Researcher: The target is a tetratricopeptide repeat protein from Planktothricoides, possibly just one domain of it. The site spans several helices, nearby loops and the C-terminal tail, and the binder is an antibody Fv.

Target: METFFWRGLIHYQNKNYPQAIEDFTQIIKQDANKGEAYYFRGSAYKKVGKPKLGNQDIKKAAELFPVENI

Starting Fv: VH: QVQLVQSGAEVKETGESLNISCKVSGNSSFFYIVSWVRQMPGNGLEWMGRIHLEHSLTNYRPSFQGHVTISADKSTSTAYLQWRSLKASDTAMYYCARERLVVTRNDIADTPLAIWGQGTMVTVSS VL: EIVMTQSPLTLPVTPGAPASISCRSSQSASDSGGDSDVDWYLQKPGQSPQLLIYLASNRASGVPDRFSGSGSGTDFTLKISRVEAEDVGVYYCMQQSDDIDFGQGTRLEIK

Modeller: All the structures and binding effects we discuss are computed, and none is measured. Numbering runs sequentially along each chain, without an antibody scheme. Binder residues carry VH or VL, and the rest are the target's. Each round starts from, and is compared with, the best design so far, the incumbent.

Researcher: What does VH F31Y do in CDR-H1?

Modeller: Predicted binding is weaker, so the starting design stays. The phenylalanine rests against target Y39 and F65. An added hydroxyl may be awkward in that aromatic patch, but the variant has no reliable pose to confirm it.

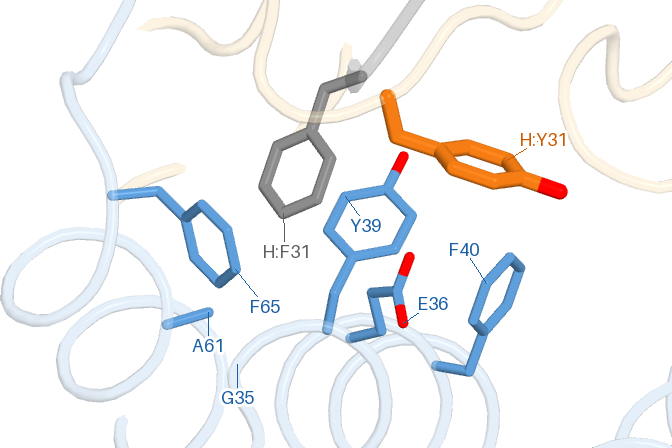
VH F31Y near target Y39, F40 and F65, with the old side chain gray, the new one orange and target residues blue. Dashes in these pictures mark polar contacts in a single prediction; only those that persist from model to model count as bonds in the text.

Researcher: And VH L57S, in CDR-H2?

Modeller: It also weakens predicted binding and is dropped. Leucine lies against target L9 and Q13, and a small polar serine probably cannot cover that surface. The variant's placement is too uncertain to say more.

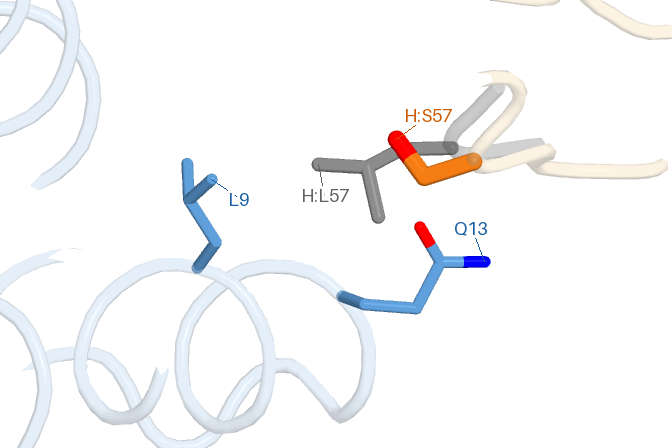
VH L57S laid onto the earlier pose, beside target L9 and Q13.

Researcher: What about VH Y32R together with VH H52Y?

Modeller: Predicted binding is stronger, and the pair enters the incumbent. VH position 32, in CDR-H1, has no steady contact either way. In CDR-H2, VH Y52 meets target F40 as the histidine does, perhaps with more aromatic surface. An unfavorable approach between VH R50 and target K47, both positive, disappears, as do the contact of VL D31 with P51 and the hydrogen bond from VL D35 to N55. Neither substitution can take the credit alone.

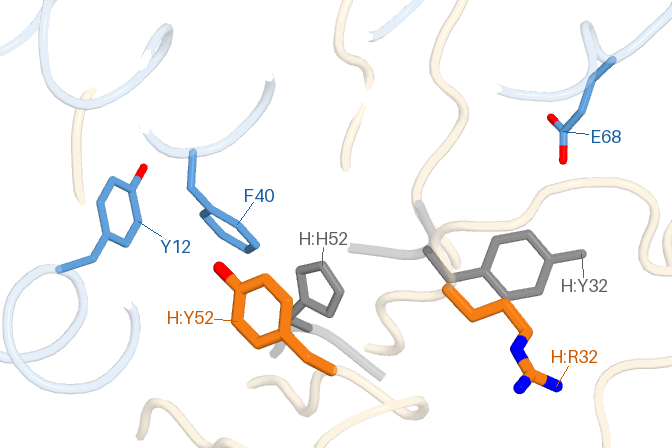
VH H52Y and VH Y32R with target Y12, F40 and E68.

Researcher: How does VH F31K fare?

Modeller: Predicted binding is about the same, so phenylalanine stays. Its ring now touches target Y39, F40 and F65, while lysine keeps only Y39. VH E99 loses its hydrogen bond to Y39 and VH L57 leaves Q13, but VH R100 gains I70, which may partly compensate.

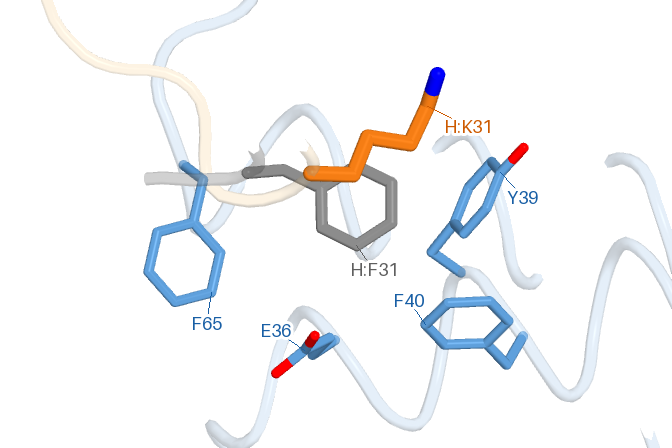
VH F31K among target E36, Y39, F40 and F65.

Researcher: Suppose VH N59H in CDR-H2 comes with VL S32T in CDR-L1?

Modeller: Predicted binding hardly changes, and neither is kept. Histidine makes fuller contact with target Q13, and threonine replaces packing against G49 with hydrogen bonds to the K46 and G49 backbone. However, the pose shifts, and hydrogen bonds from VH H55 to E36 and VH T58 to Q13 vanish. Gains and losses plausibly cancel.

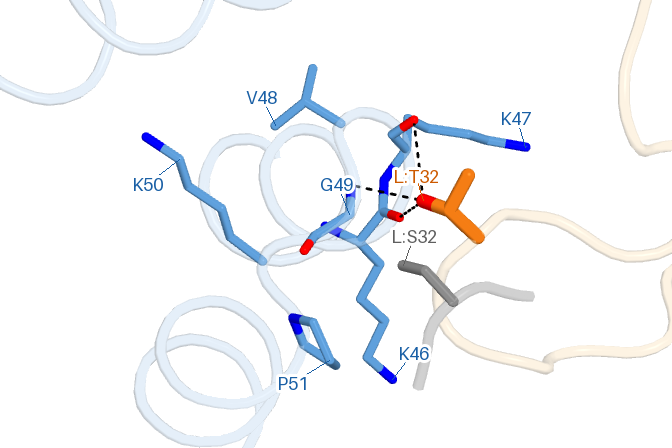
VL S32T beside the target stretch from K46 to P51.

Researcher: And VH F30Y in CDR-H1 with VL S97L in CDR-L3?

Modeller: The incumbent holds, as predicted binding is similar. VH position 30 loses target F65, while VL position 97 trades a backbone hydrogen bond to K47 for contact with P51. The binder repositions, gaining a hydrogen bond from VH Y52 to Y12 and losing one from VH D110 to Y39.

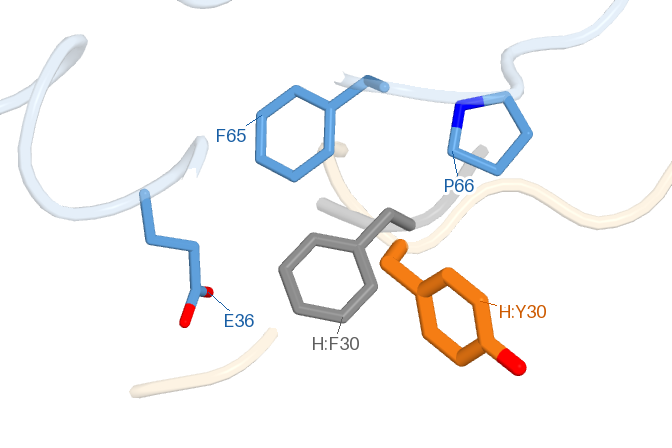
VH F30Y with target E36, F65 and P66.

Researcher: What comes of VH S29R, in CDR-H1?

Modeller: Predicted binding stays level, and serine remains. Arginine reaches target P66 where serine has no steady partner, but that extra contact apparently adds little.

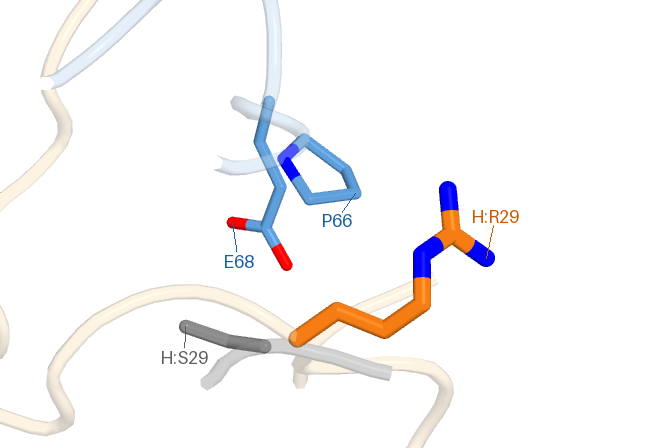
VH S29R near target P66 and E68.

Researcher: Further along that loop, what about VH I33F?

Modeller: This strengthens predicted binding and is carried forward. In the incumbent, isoleucine has no lasting target contact, whereas phenylalanine reaches F40. VH Y52 also gains a hydrogen bond to E36. The larger ring probably fills space beside the target's aromatics and may help position that tyrosine.

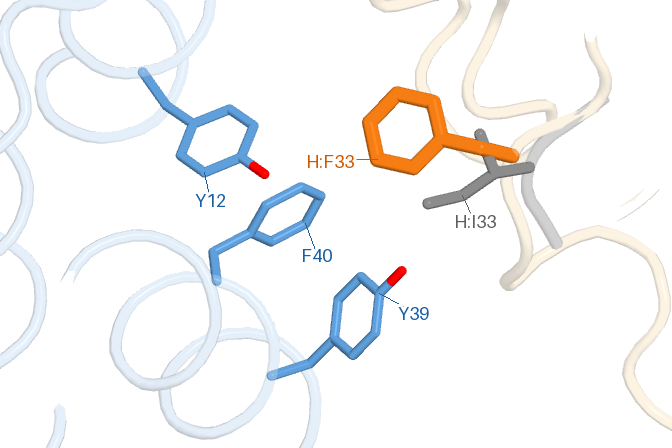
VH I33F with target Y12, Y39 and F40, the old binder laid onto the new pose.

Researcher: What happens with VH F31W, VH Y52I and, in CDR-H3, VH R100F?

Modeller: Together they give weaker predicted binding and are set aside. Tryptophan contacts target Y39 and F65, which VH F31 no longer holds steadily, and VH F100 lies against E68 and I70. But isoleucine loses the E36 hydrogen bond and most of the F40 contact. That loss may outweigh the added packing, though it is not isolated here.

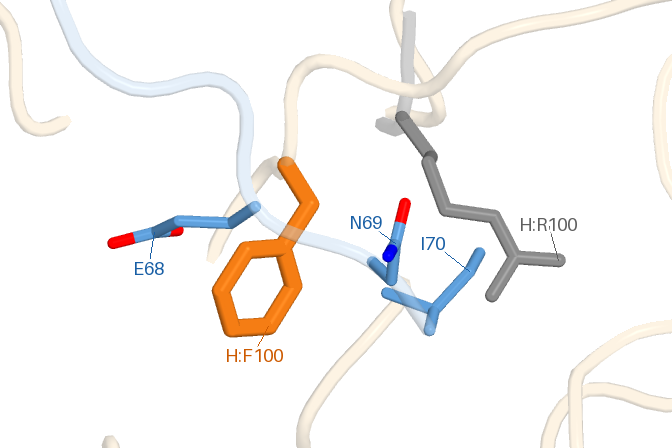
VH R100F beside target E68, N69 and I70.

Researcher: How about VH Y52F, VH H55Y and VH L101M?

Modeller: Predicted binding weakens, so none is retained. Both CDR-H2 substitutions remove hydrogen bonds to target E36, and VH F52 touches L9 instead of F40. In CDR-H3, methionine keeps Y39 but loses I58. Depriving the E36 carboxylate of two partners is a plausible cost.

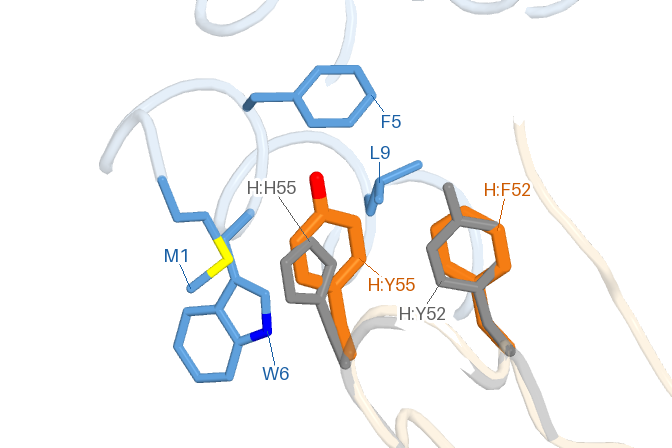
VH H55Y and VH Y52F with target F5, W6 and L9, the old binder laid onto the new pose.

Researcher: What does VH L57F do?

Modeller: Predicted binding is weaker, and leucine stays. The ring keeps target L9 and Q13 and adds W6, so the contacts do not explain the result. Since serine also loses here, leucine's size and shape may simply fit better.

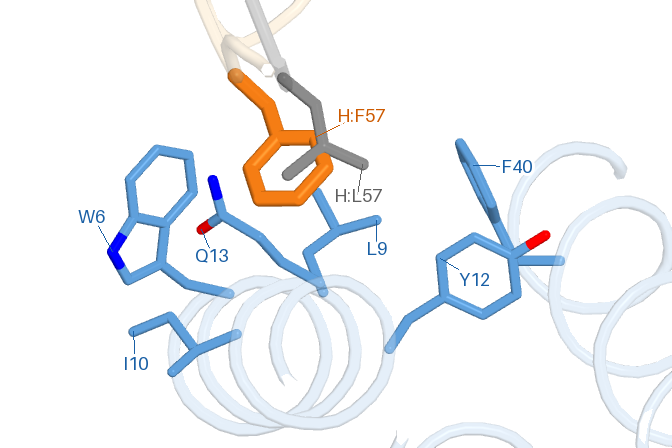
VH L57F among target W6, L9, Y12 and Q13.

Researcher: And VH Y52R by itself?

Modeller: The prediction is weaker binding, leaving tyrosine in place. Arginine still touches target F40 and turns the E36 hydrogen bond into a salt bridge. A flexible, charged side chain may cost more to immobilize and strip of water than that bridge repays.

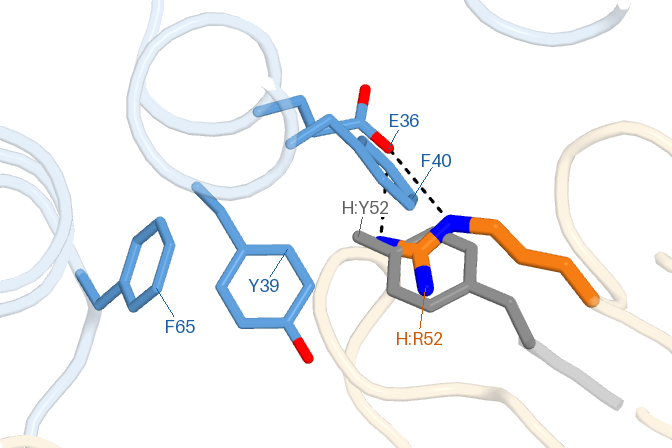
VH Y52R with target E36, Y39 and F40.

Researcher: What of VH S29G, VH T58S and VH R100E together?

Modeller: They weaken predicted binding and are discarded. VH position 29 still lacks a steady contact, and VH position 58 keeps its backbone hydrogen bond to target Q13. Glutamate, like arginine, only grazes the tail, but VH R98 loses its salt bridge to E68. The new negative charge nearby may disturb that pairing.

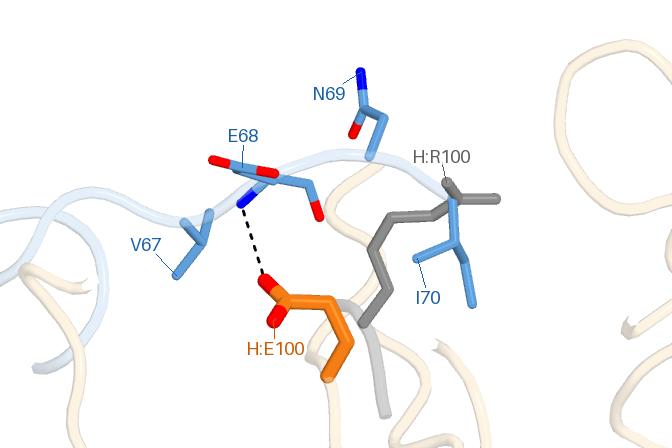
VH R100E beside target V67, E68, N69 and I70.

Researcher: How does VH H55S fare with VL D99N, in CDR-L3?

Modeller: Predicted binding is far weaker, and the incumbent stands. Histidine covers target F5, W6 and L9 and hydrogen-bonds to E36, while serine merely brushes W6 and L9. Neutral asparagine also gives up aspartate's salt bridge to K15. Either loss, or both, could account for the large drop.

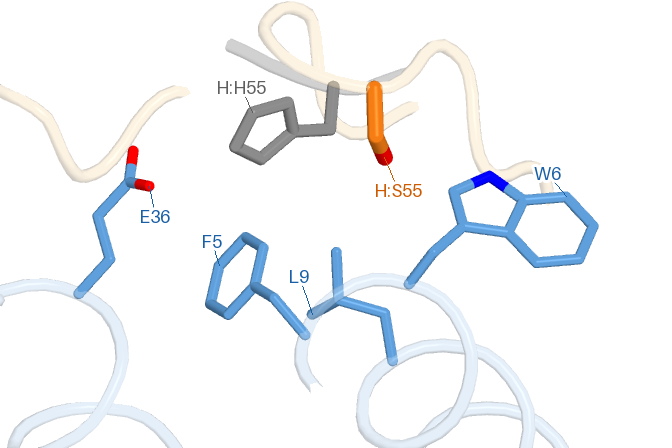
VH H55S with target F5, W6, L9 and E36.

Researcher: What about VH R100L?

Modeller: Predicted binding is essentially unchanged, so arginine remains. Leucine settles against target E68 and I70, where arginine only skims I70, and VL Y54 also gains I70. Meanwhile VH I108 loses K59. Extra packing on the tail seems to bring little net benefit.

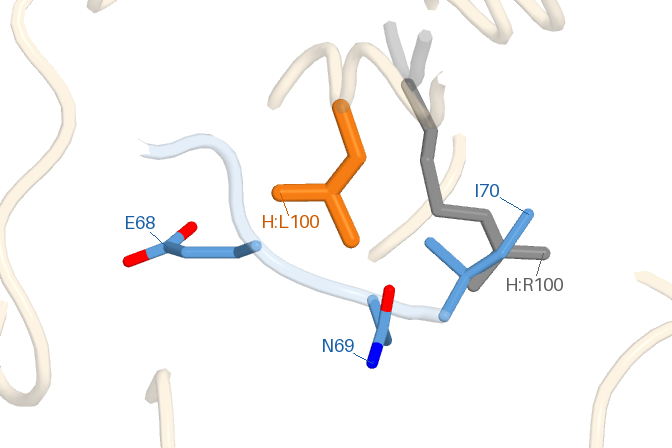
VH R100L near target E68, N69 and I70.

Researcher: And VH R105E, also in CDR-H3?

Modeller: Stronger predicted binding makes this the incumbent. Arginine scarcely reaches target K59, whereas the glutamate variant makes a backbone hydrogen bond with it. Reversing the charge near a lysine probably eases the loop's approach, although no salt bridge appears at this position.

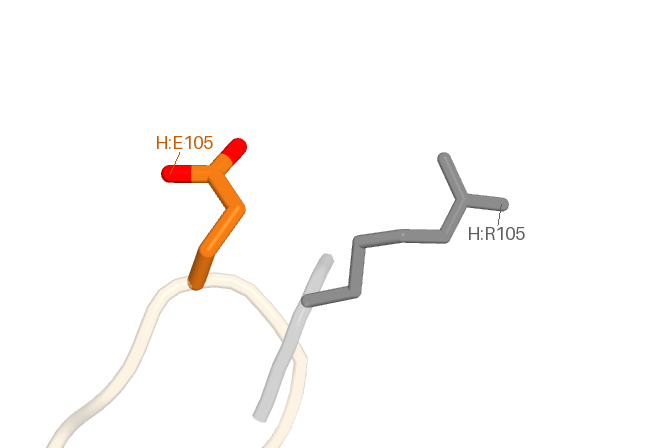
VH R105E, with no target residue close enough to be drawn.

Researcher: What do VH F33H, VH H55L and VH I108N do together?

Modeller: Predicted binding is stronger, and all three are kept. VH H33 exchanges contact with target F40 for packing and a hydrogen bond with Y39. VH L55 retains F5 and L9, giving up W6 and the E36 bond. VH N108 replaces packing along N55, I58 and K59 with a hydrogen bond to N55.

The pose shifts too: VH F30 moves from F65 to P66 and E68, VH E99 loses its bond to Y39, and VH R50 again nears K47. Better matching of polar and nonpolar surfaces may explain the gain, but no single substitution can be credited.

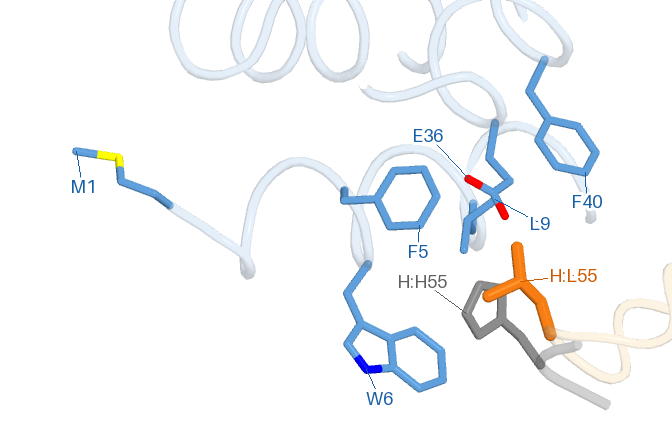
VH H55L with target F5, W6, L9 and E36.

Researcher: Which design is best overall?

Modeller: That incumbent, with far stronger predicted binding than the start and a confidently modelled interface. It carries VH Y32R, VH I33H, VH H52Y, VH H55L, VH R105E and VH I108N, with VL unchanged.

Final Fv: VH: QVQLVQSGAEVKETGESLNISCKVSGNSSFFRHVSWVRQMPGNGLEWMGRIYLELSLTNYRPSFQGHVTISADKSTSTAYLQWRSLKASDTAMYYCARERLVVTENDNADTPLAIWGQGTMVTVSS VL: EIVMTQSPLTLPVTPGAPASISCRSSQSASDSGGDSDVDWYLQKPGQSPQLLIYLASNRASGVPDRFSGSGSGTDFTLKISRVEAEDVGVYYCMQQSDDIDFGQGTRLEIK

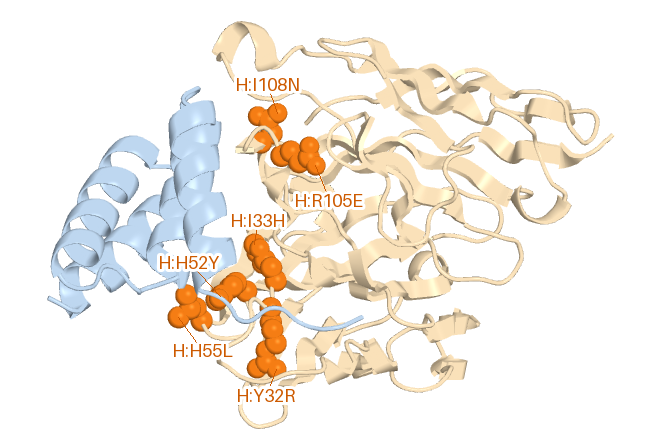
The final complex, with the target pale blue, the binder pale orange and side chains that differ from the start as orange spheres.

Researcher: So what does this target want from a binder?

Modeller: The predictions favor rings against target Y39 and F40, supported by hydrogen bonds: VH F31 and VH H33 at Y39, and VH Y52 spanning F40 and E36. Leucines at VH positions 55 and 57 suit the helix bearing F5, L9 and Q13, while VH L101 covers Y39, A61, A62 and F65.

Around that core, they favor complementary polar groups: VH R98 for target E68, VL D98 for K15 and K47, VH D107 and VH E105 on the loop facing K59, and VH N108 for N55.

They disfavor tyrosine at VH position 31, arginine at VH position 52, and serine or phenylalanine at VH position 57. Less certainly, because the substitutions come in groups, they discourage serine at VH position 55, leaving target E36 without a hydrogen-bond partner, and breaking the salt bridges to K15 or E68.